Substitutions in a minibinder against a Corynebacterium pyridoxamine 5'-phosphate oxidase N-terminal domain-containing protein

The starting design is a 68-residue minibinder that lays two helices and an N-terminal loop across the target's strands and neighboring loops. None of these binders has been made or assayed, so all structures and binding effects are predictions.

Target sequence: MATLTDPMKEMISQQLPFLATVTDAKTLRPNLGPKRSLRVWDDHTLVYNENTGRQHYENLREGSLAAVAVVDWAELDGYRFIGPAEIHRTGPVWDACLAYAEAHGYAPPKAGVLIHVQQIYTLMIGAHAGELIDSDDPDYRV

Starting binder: DFFDDDDEGDMTPDQYVLGAYFAAKPFLEQKGNKKLAEAVIKMLEEKFPDNPVAQAVIEEIREIVENN

A model of the two together, with the target as the first chain:
Amino acid sequence: MATLTDPMKEMISQQLPFLATVTDAKTLRPNLGPKRSLRVWDDHTLVYNENTGRQHYENLREGSLAAVAVVDWAELDGYRFIGPAEIHRTGPVWDACLAYAEAHGYAPPKAGVLIHVQQIYTLMIGAHAGELIDSDDPDYRV
Amino acid sequence: DFFDDDDEGDMTPDQYVLGAYFAAKPFLEQKGNKKLAEAVIKMLEEKFPDNPVAQAVIEEIREIVENN
Repeated sequence: MATLTDPMKEMISQQLPFLATVTDAKTLRPNLGPKRSLRVWDDHTLVYNENTGRQHYENLREGSLAAVAVVDWAELDGYRFIGPAEIHRTGPVWDACLAYAEAHGYAPPKAGVLIHVQQIYTLMIGAHAGELIDSDDPDYRV
Repeated sequence: DFFDDDDEGDMTPDQYVLGAYFAAKPFLEQKGNKKLAEAVIKMLEEKFPDNPVAQAVIEEIREIVENN
């Protein structure tokens, strides 16, 4: 599993993250869109509130990896986080997602979703765009 | 009720296109993903018709598939 650094956590808290998921190889049904509730759960994990229970939810249930992009448009810098998802409809993760919705005046979610980060890429818009920073090993590749 | 449950009011169409591309790119870079690339291109053309950033991203997606 990869480790979220303080700069990564800060950007996640300040920018609107994007989520991408895909169905199985045969149907190849992508779902792409921002997830305002996406936030840090711990040093290795993101969490978001699944409010619709639709395409991302179905893709994740079918075993899609979650790919999350966050960009600082002012600095032209960013990260992509990739990992498997874990869907919670009861228990502590679910309870935290309900509390999050209540605290923000949002409707209750359909599920709470953990994303266990396994790979981290820099998105540095420019010469280094898309370079891998971490892949279960925090050392950056060349 | 389809894709997004959050308010995107501050995000420009260009930022939406780029954010979506940056998130989807690892799936597009896998070999044999021509069908996925076609689906993503179709989504971009339908949601952002005549947007120059979307057209540039579509070109990038086509190059990814051709180089795989």

On binder helix 1, Tyr16, Ala20 and Ala23 gather around target Phe18, while Gln15 and Leu18 lean on target Trp73. Binder Phe22 meets target Val71 and Leu123, and binder Phe27 covers target Ala20, Thr21, Val22 and Ala67. Helix 2 rests on target Val22, Leu28, Pro30 and Leu32. Each trial changes the best binder so far, called the reference, and is compared with it.

1. Binder Phe2 to Leu changes a loop residue that only grazes target Asn31. Predicted binding is about the same, and the starting design remains the reference. Leu2 contacts target Pro30 and forms backbone hydrogen bonds with Asn31 and Leu32, but these bring no clear benefit.

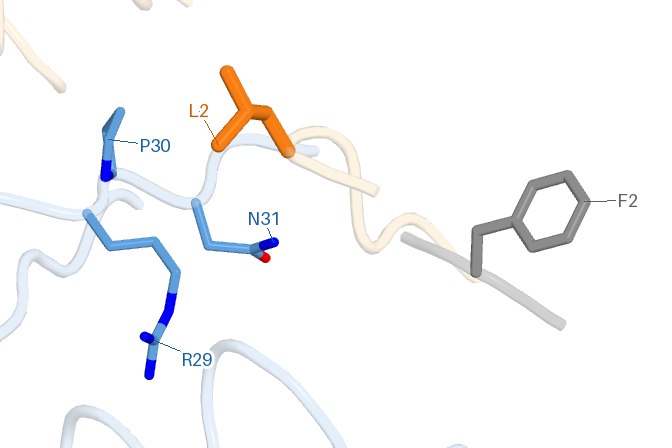
Phe2 to Leu in overlay, with the old side chain gray, the new one orange, and target Arg29, Pro30 and Asn31 blue. Each close-up shows one of several predicted models, with close polar atoms joined by dashes; the text goes by what most predictions agree on, which may be fewer bonds.

2. Binder Asp5 to Ser and Asp7 to Val remove two loop charges. Asp5 brushes target Pro34, and Asp7 lies against target Arg36. The variant is a poorer predicted binder and is dropped. It has no reliable pose, though losing an acid beside an arginine is a plausible cost.

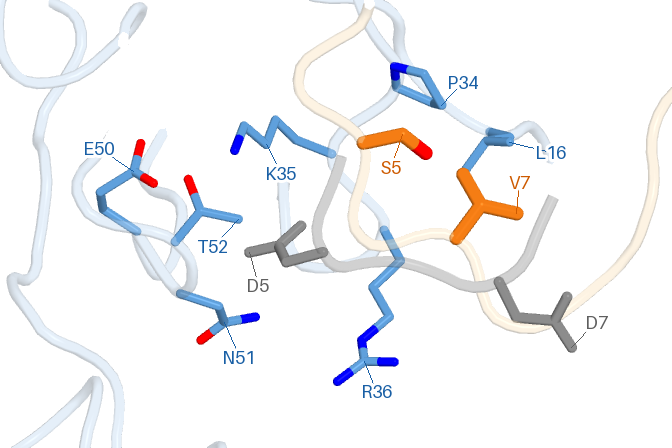
Asp7 to Val and Asp5 to Ser, with target Pro34, Lys35 and Arg36.

3. Binder Gly19 to Arg comes with Ala39 to Val. Gly19, on helix 1, is just within reach of target Phe18, Ala69 and Trp73, while Ala39, on helix 2, skims target Pro30. The predicted effect is strongly negative, so neither is kept. The pose is uncertain, but placing a charge in that hydrophobic patch may be costly.

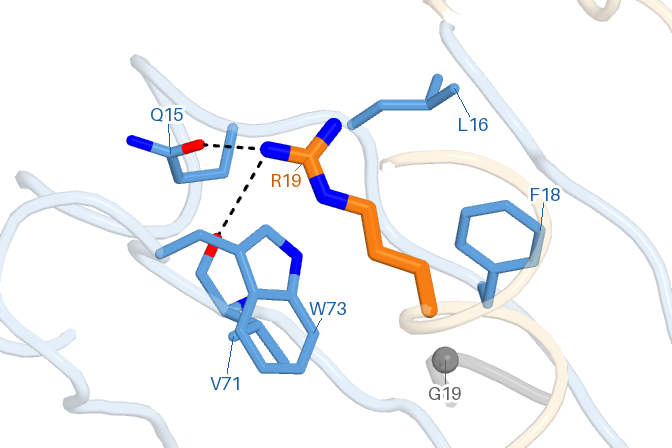
Gly19 to Arg, with target Phe18, Val71 and Trp73.

4. Binder Asp7 to Glu, Phe22 to Tyr and Ala23 to Leu enlarge three interface residues. Asp7 touches target Arg36, Ala23 touches target Phe18, and Phe22 sits on target Val71 and Leu123 while its backbone hydrogen-bonds to Arg80. By the model, this variant is far less likely to bind, and the reference stands. A buried hydroxyl or crowding at position 23 could be responsible, but there is no dependable structure to check.

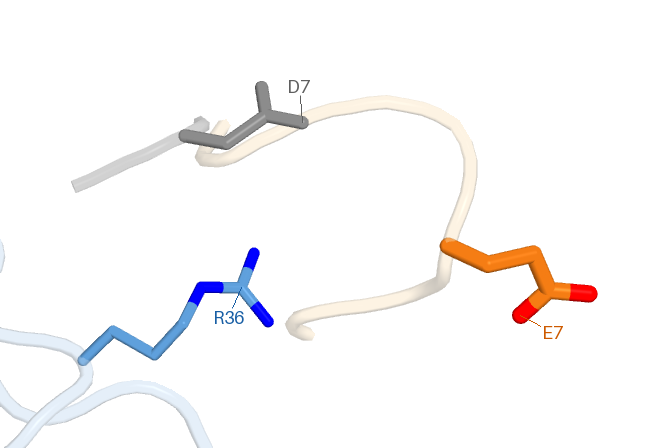
Asp7 to Glu in overlay, with target Arg36.

5. Binder Phe3 to His, Asp4 to Leu and Asp7 to Asn rework the loop. Phe3 and Asp4 loosely follow the target from Asn31 to Pro34, and Asp7 meets target Arg36. The combination is predicted to impair binding severely and is discarded. No trustworthy pose emerges. Every variant replacing Asp7 so far has lost ground, which suggests it matters, though it has never changed alone.

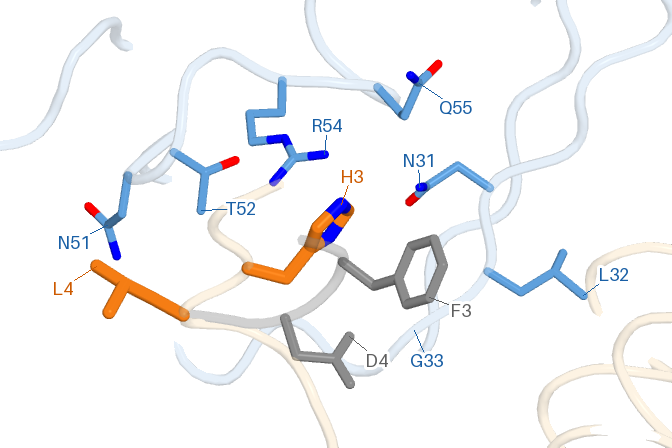
Asp4 to Leu and Phe3 to His in overlay, with target Asn31, Leu32 and Gly33.

6. Binder Asp4 to Asn neutralizes a residue in light contact with target Leu32, Gly33 and Pro34. Predicted binding is essentially unchanged, so Asp4 stays. Asn4 settles against target Gly33, and binder Asp7 gains a salt bridge to target Arg36. The charge at position 4 seems dispensable in this background.

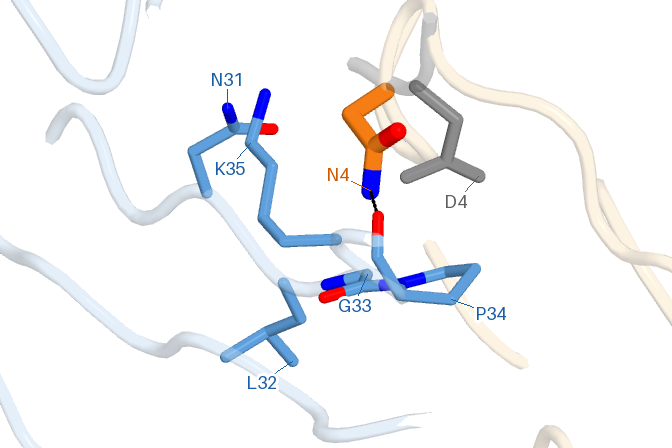
Asp4 to Asn, with target Leu32, Gly33, Pro34 and Lys35.

7. Binder Phe2 to Asp is paired with Met11 to Phe. Phe2 hardly reaches target Asn31, whereas Met11, late in the loop, rests on target Leu16 and Phe18. The result is expected to be a much weaker binder and is set aside. It cannot be placed with confidence. A rigid ring might fit poorly where flexible methionine sits, but this trial cannot separate the substitutions.

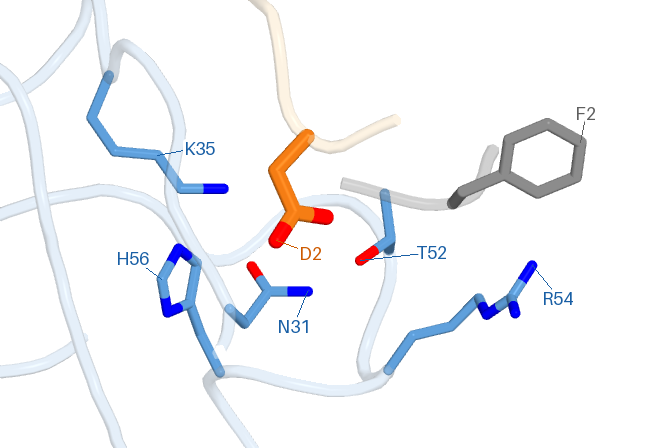
Phe2 to Asp in overlay, with target Asn31, Lys35 and Arg54.

8. Binder Asp5 to Val and Gly19 to Tyr alter two marginal contacts, the first with target Pro34 and the second with target Phe18, Ala69 and Trp73. This is a far poorer predicted binder, and the reference holds. With no reliable pose, one can only guess that tyrosine's broad, polar-tipped ring suits the patch badly, or that the loop needs Asp5.

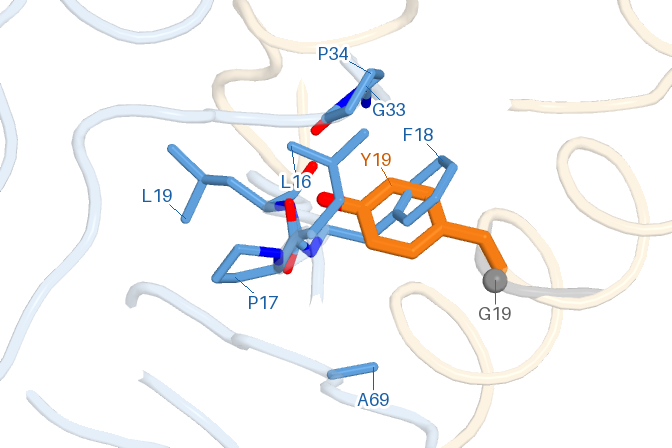
Gly19 to Tyr in overlay, with target Leu16, Phe18 and Ala69.

9. Binder Phe2 to Asp, on its own, replaces the ring that grazes target Asn31. The predicted effect is positive, and this becomes the reference. The Asp2 backbone hydrogen-bonds to target Asn31, and binder Asp4 gains hydrogen bonds to target Lys35 and the backbones of Gln55 and His56. The benefit may come from the loop reseating. The result also points to Met11 to Phe as the damaging substitution in trial 7.

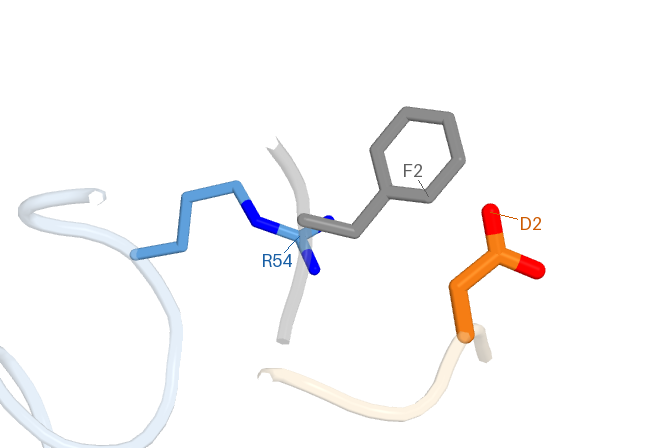
Phe2 to Asp in overlay, with target Arg54.

10. Binder Asp2 to Ile, Ala24 to Leu and Ala39 to Leu add aliphatic bulk. The Asp2 backbone bonds to target Asn31, Ala24 on helix 1 lightly touches target Ala20 and Leu32, and Ala39 sits on target Pro30. Together they are predicted to improve binding, and all three enter the reference. Ile2 keeps the bond, contacts target Pro30 and, like binder Asp4, pairs its backbone with that of target Leu32. Leu24 lies on target Leu32 and Leu39 on target Pro30. Fuller coverage of this nonpolar stretch probably outweighs the backbone bonds Asp4 loses, though no single substitution can be credited.

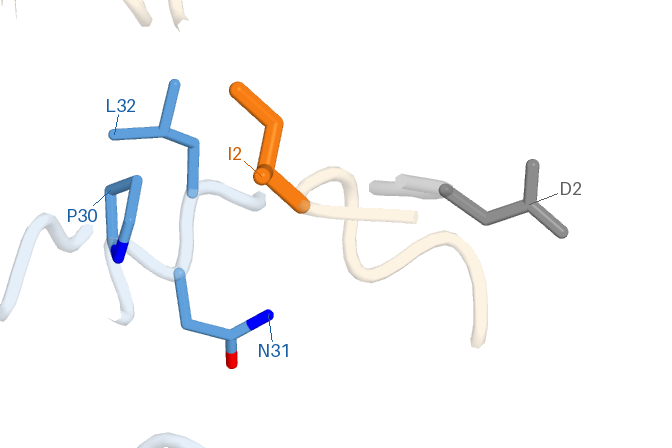
Asp2 to Ile in overlay, with target Pro30, Asn31 and Leu32.

11. Binder Ala20 to Leu, Phe27 to Tyr and Leu36 to Glu involve both interface helices. Binder Ala20 touches target Leu32; Phe27 covers target Ala20, Thr21, Val22 and Ala67; and Leu36 lies among target Val22, Leu28 and Pro30. The model makes this variant much less likely to bind, and it is dropped. Its placement is uncertain, but a carboxylate among nonpolar residues is a likely cost, and either larger side chain could add crowding.

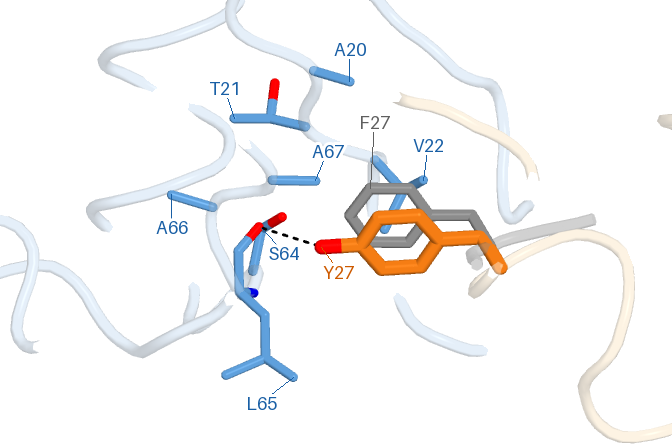
Phe27 to Tyr, with target Ala20, Thr21, Val22 and Ala67.

12. Binder Gln15 to Trp changes a helix 1 residue lying against target Trp73. The predicted effect is sharply negative, so Gln15 stays. Here the loss belongs to one substitution. No convincing pose shows why, but a second indole may not fit beside the target's own.

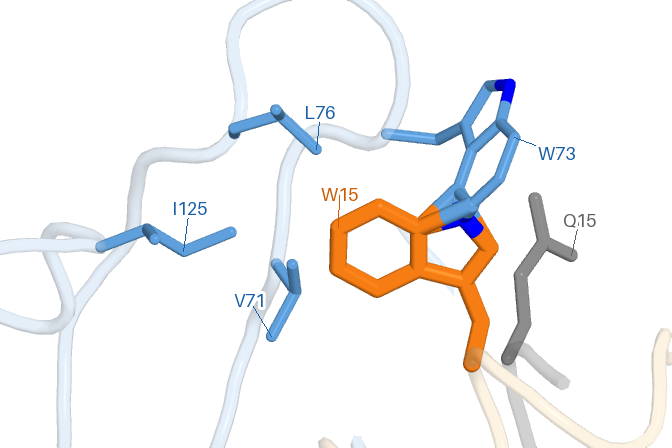
Gln15 to Trp, with target Val71, Trp73, Leu76 and Ile125.

13. Binder Asp1 to Ser comes with Gly19 to Leu. Asp1 has no lasting target contact, and Gly19 only skims target Phe18, Ala69 and Trp73. The variant is expected to be a stronger binder and becomes the reference. Leu19 nestles against target Phe18, Ala69, Val70, Val71 and Trp73, while Ser1 merely brushes target Asn31. Binder Ala20, Ala23 and Phe27 give up some packing. Leucine plausibly fills a hydrophobic space that glycine leaves empty, although its effect is not isolated.

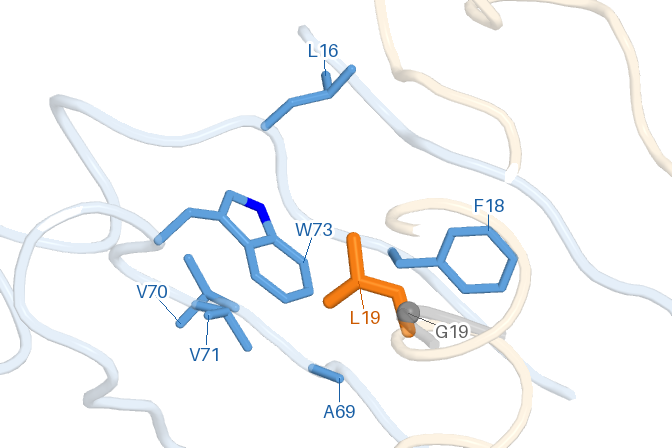
Gly19 to Leu, with target Phe18, Ala69, Val70, Val71 and Trp73.

14. Binder Leu19 to Met swaps the side chain occupying that patch between target Phe18 and Trp73. Predicted binding stays about level, and Leu19 is retained. Methionine reaches the same target residues, suggesting that the site accepts either medium-sized nonpolar chain.

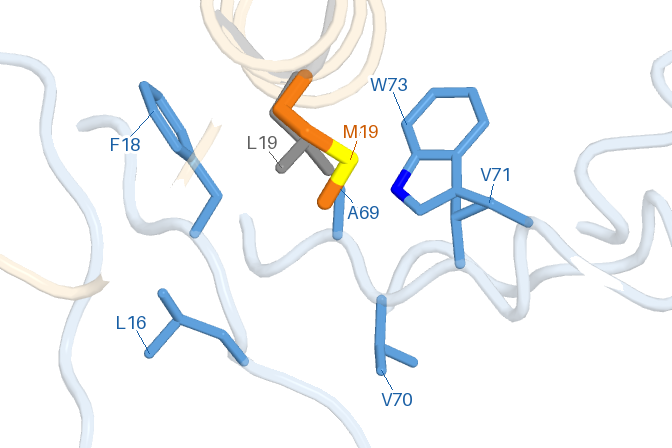
Leu19 to Met, with target Phe18, Ala69, Val71 and Trp73.

15. Binder Phe3 to Trp, Ala23 to Leu and Leu36 to Tyr each add size. Phe3 rests on target Leu32; Ala23 loosely faces target Phe18, Ala20, Ala67, Ala69 and Arg80; and Leu36 contacts target Val22, Leu28 and Pro30. This is a much poorer predicted binder and is not kept. It lacks a dependable pose. Since trial 4 also contains Ala23 to Leu, there may be little room between helix and strands here.

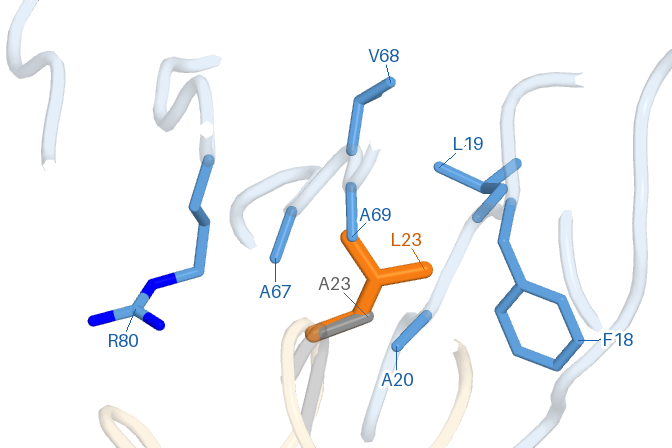
Ala23 to Leu in overlay, with target Phe18, Ala20, Ala67, Ala69 and Arg80.

16. Binder Asp6 to Arg, Glu8 to Ala and Glu60 to Arg make the design less acidic. Asp6 forms a salt bridge with target Lys35, hydrogen-bonds to Asn51 and touches Thr52. Glu8 grazes target Leu16 and Pro34, and Glu60, on helix 3, has no persistent target contact. The variant is a better predicted binder, and all three are carried forward. Arg6 loses the salt bridge and sits near the like charge of target Lys35, while Ala8 and Arg60 gain no contacts. These contacts do not explain the improvement.

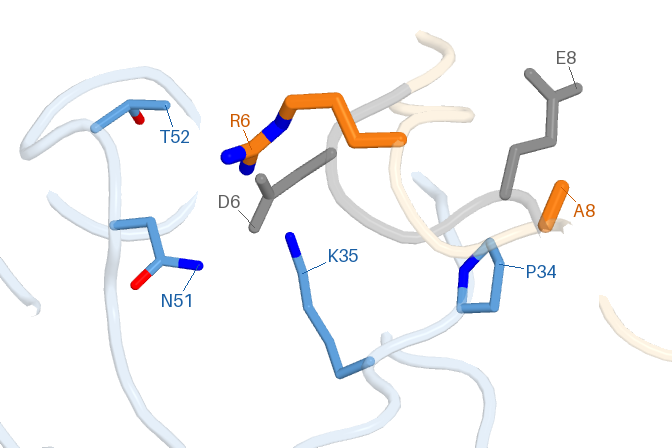
Asp6 to Arg and Glu8 to Ala, with target Pro34, Lys35, Asn51 and Thr52.

The best design overall comes from trial 16 and is a far better predicted binder than the start. Its substitutions leave it with Ser1, Ile2, Arg6, Ala8, Leu19, Leu24, Leu39 and Arg60, and its interface is modelled with confidence.

Final binder: SIFDDRDAGDMTPDQYVLLAYFALKPFLEQKGNKKLAELVIKMLEEKFPDNPVAQAVIERIREIVENN

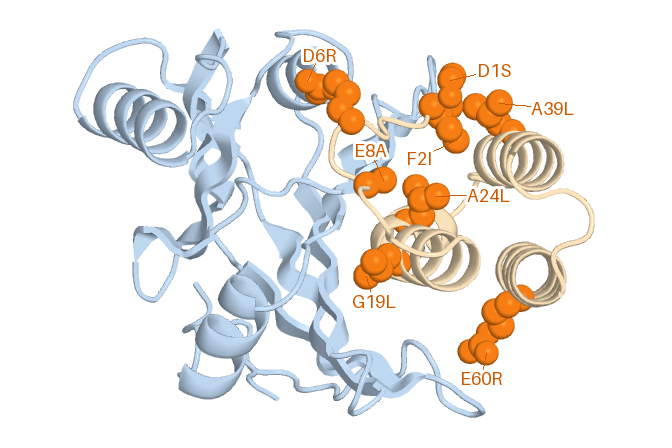
The final complex, with the target pale blue, the binder pale orange and the side chains that differ from the start as orange spheres.

For this target, the predictions favor a closely fitted hydrophobic face. That means Leu or Met at binder position 19, between target Phe18 and Trp73, with Phe22 and Phe27 retained over the strands. Leucines at binder positions 24, 36 and 39 suit the surface formed by target Val22, Leu28, Pro30 and Leu32. In the favored loop, binder Ile2 and Asp4 pair with the backbone of target Leu32, and Asp7 stays beside target Arg36.

The predictions argue most directly against Phe in place of binder Met11 and Trp in place of binder Gln15. With less certainty, because the substitutions come in groups, they also disfavor Arg or Tyr at binder position 19, Leu at 20 or 23, Tyr at 22 or 27, Glu or Tyr at 36, and replacing Asp5 or Asp7.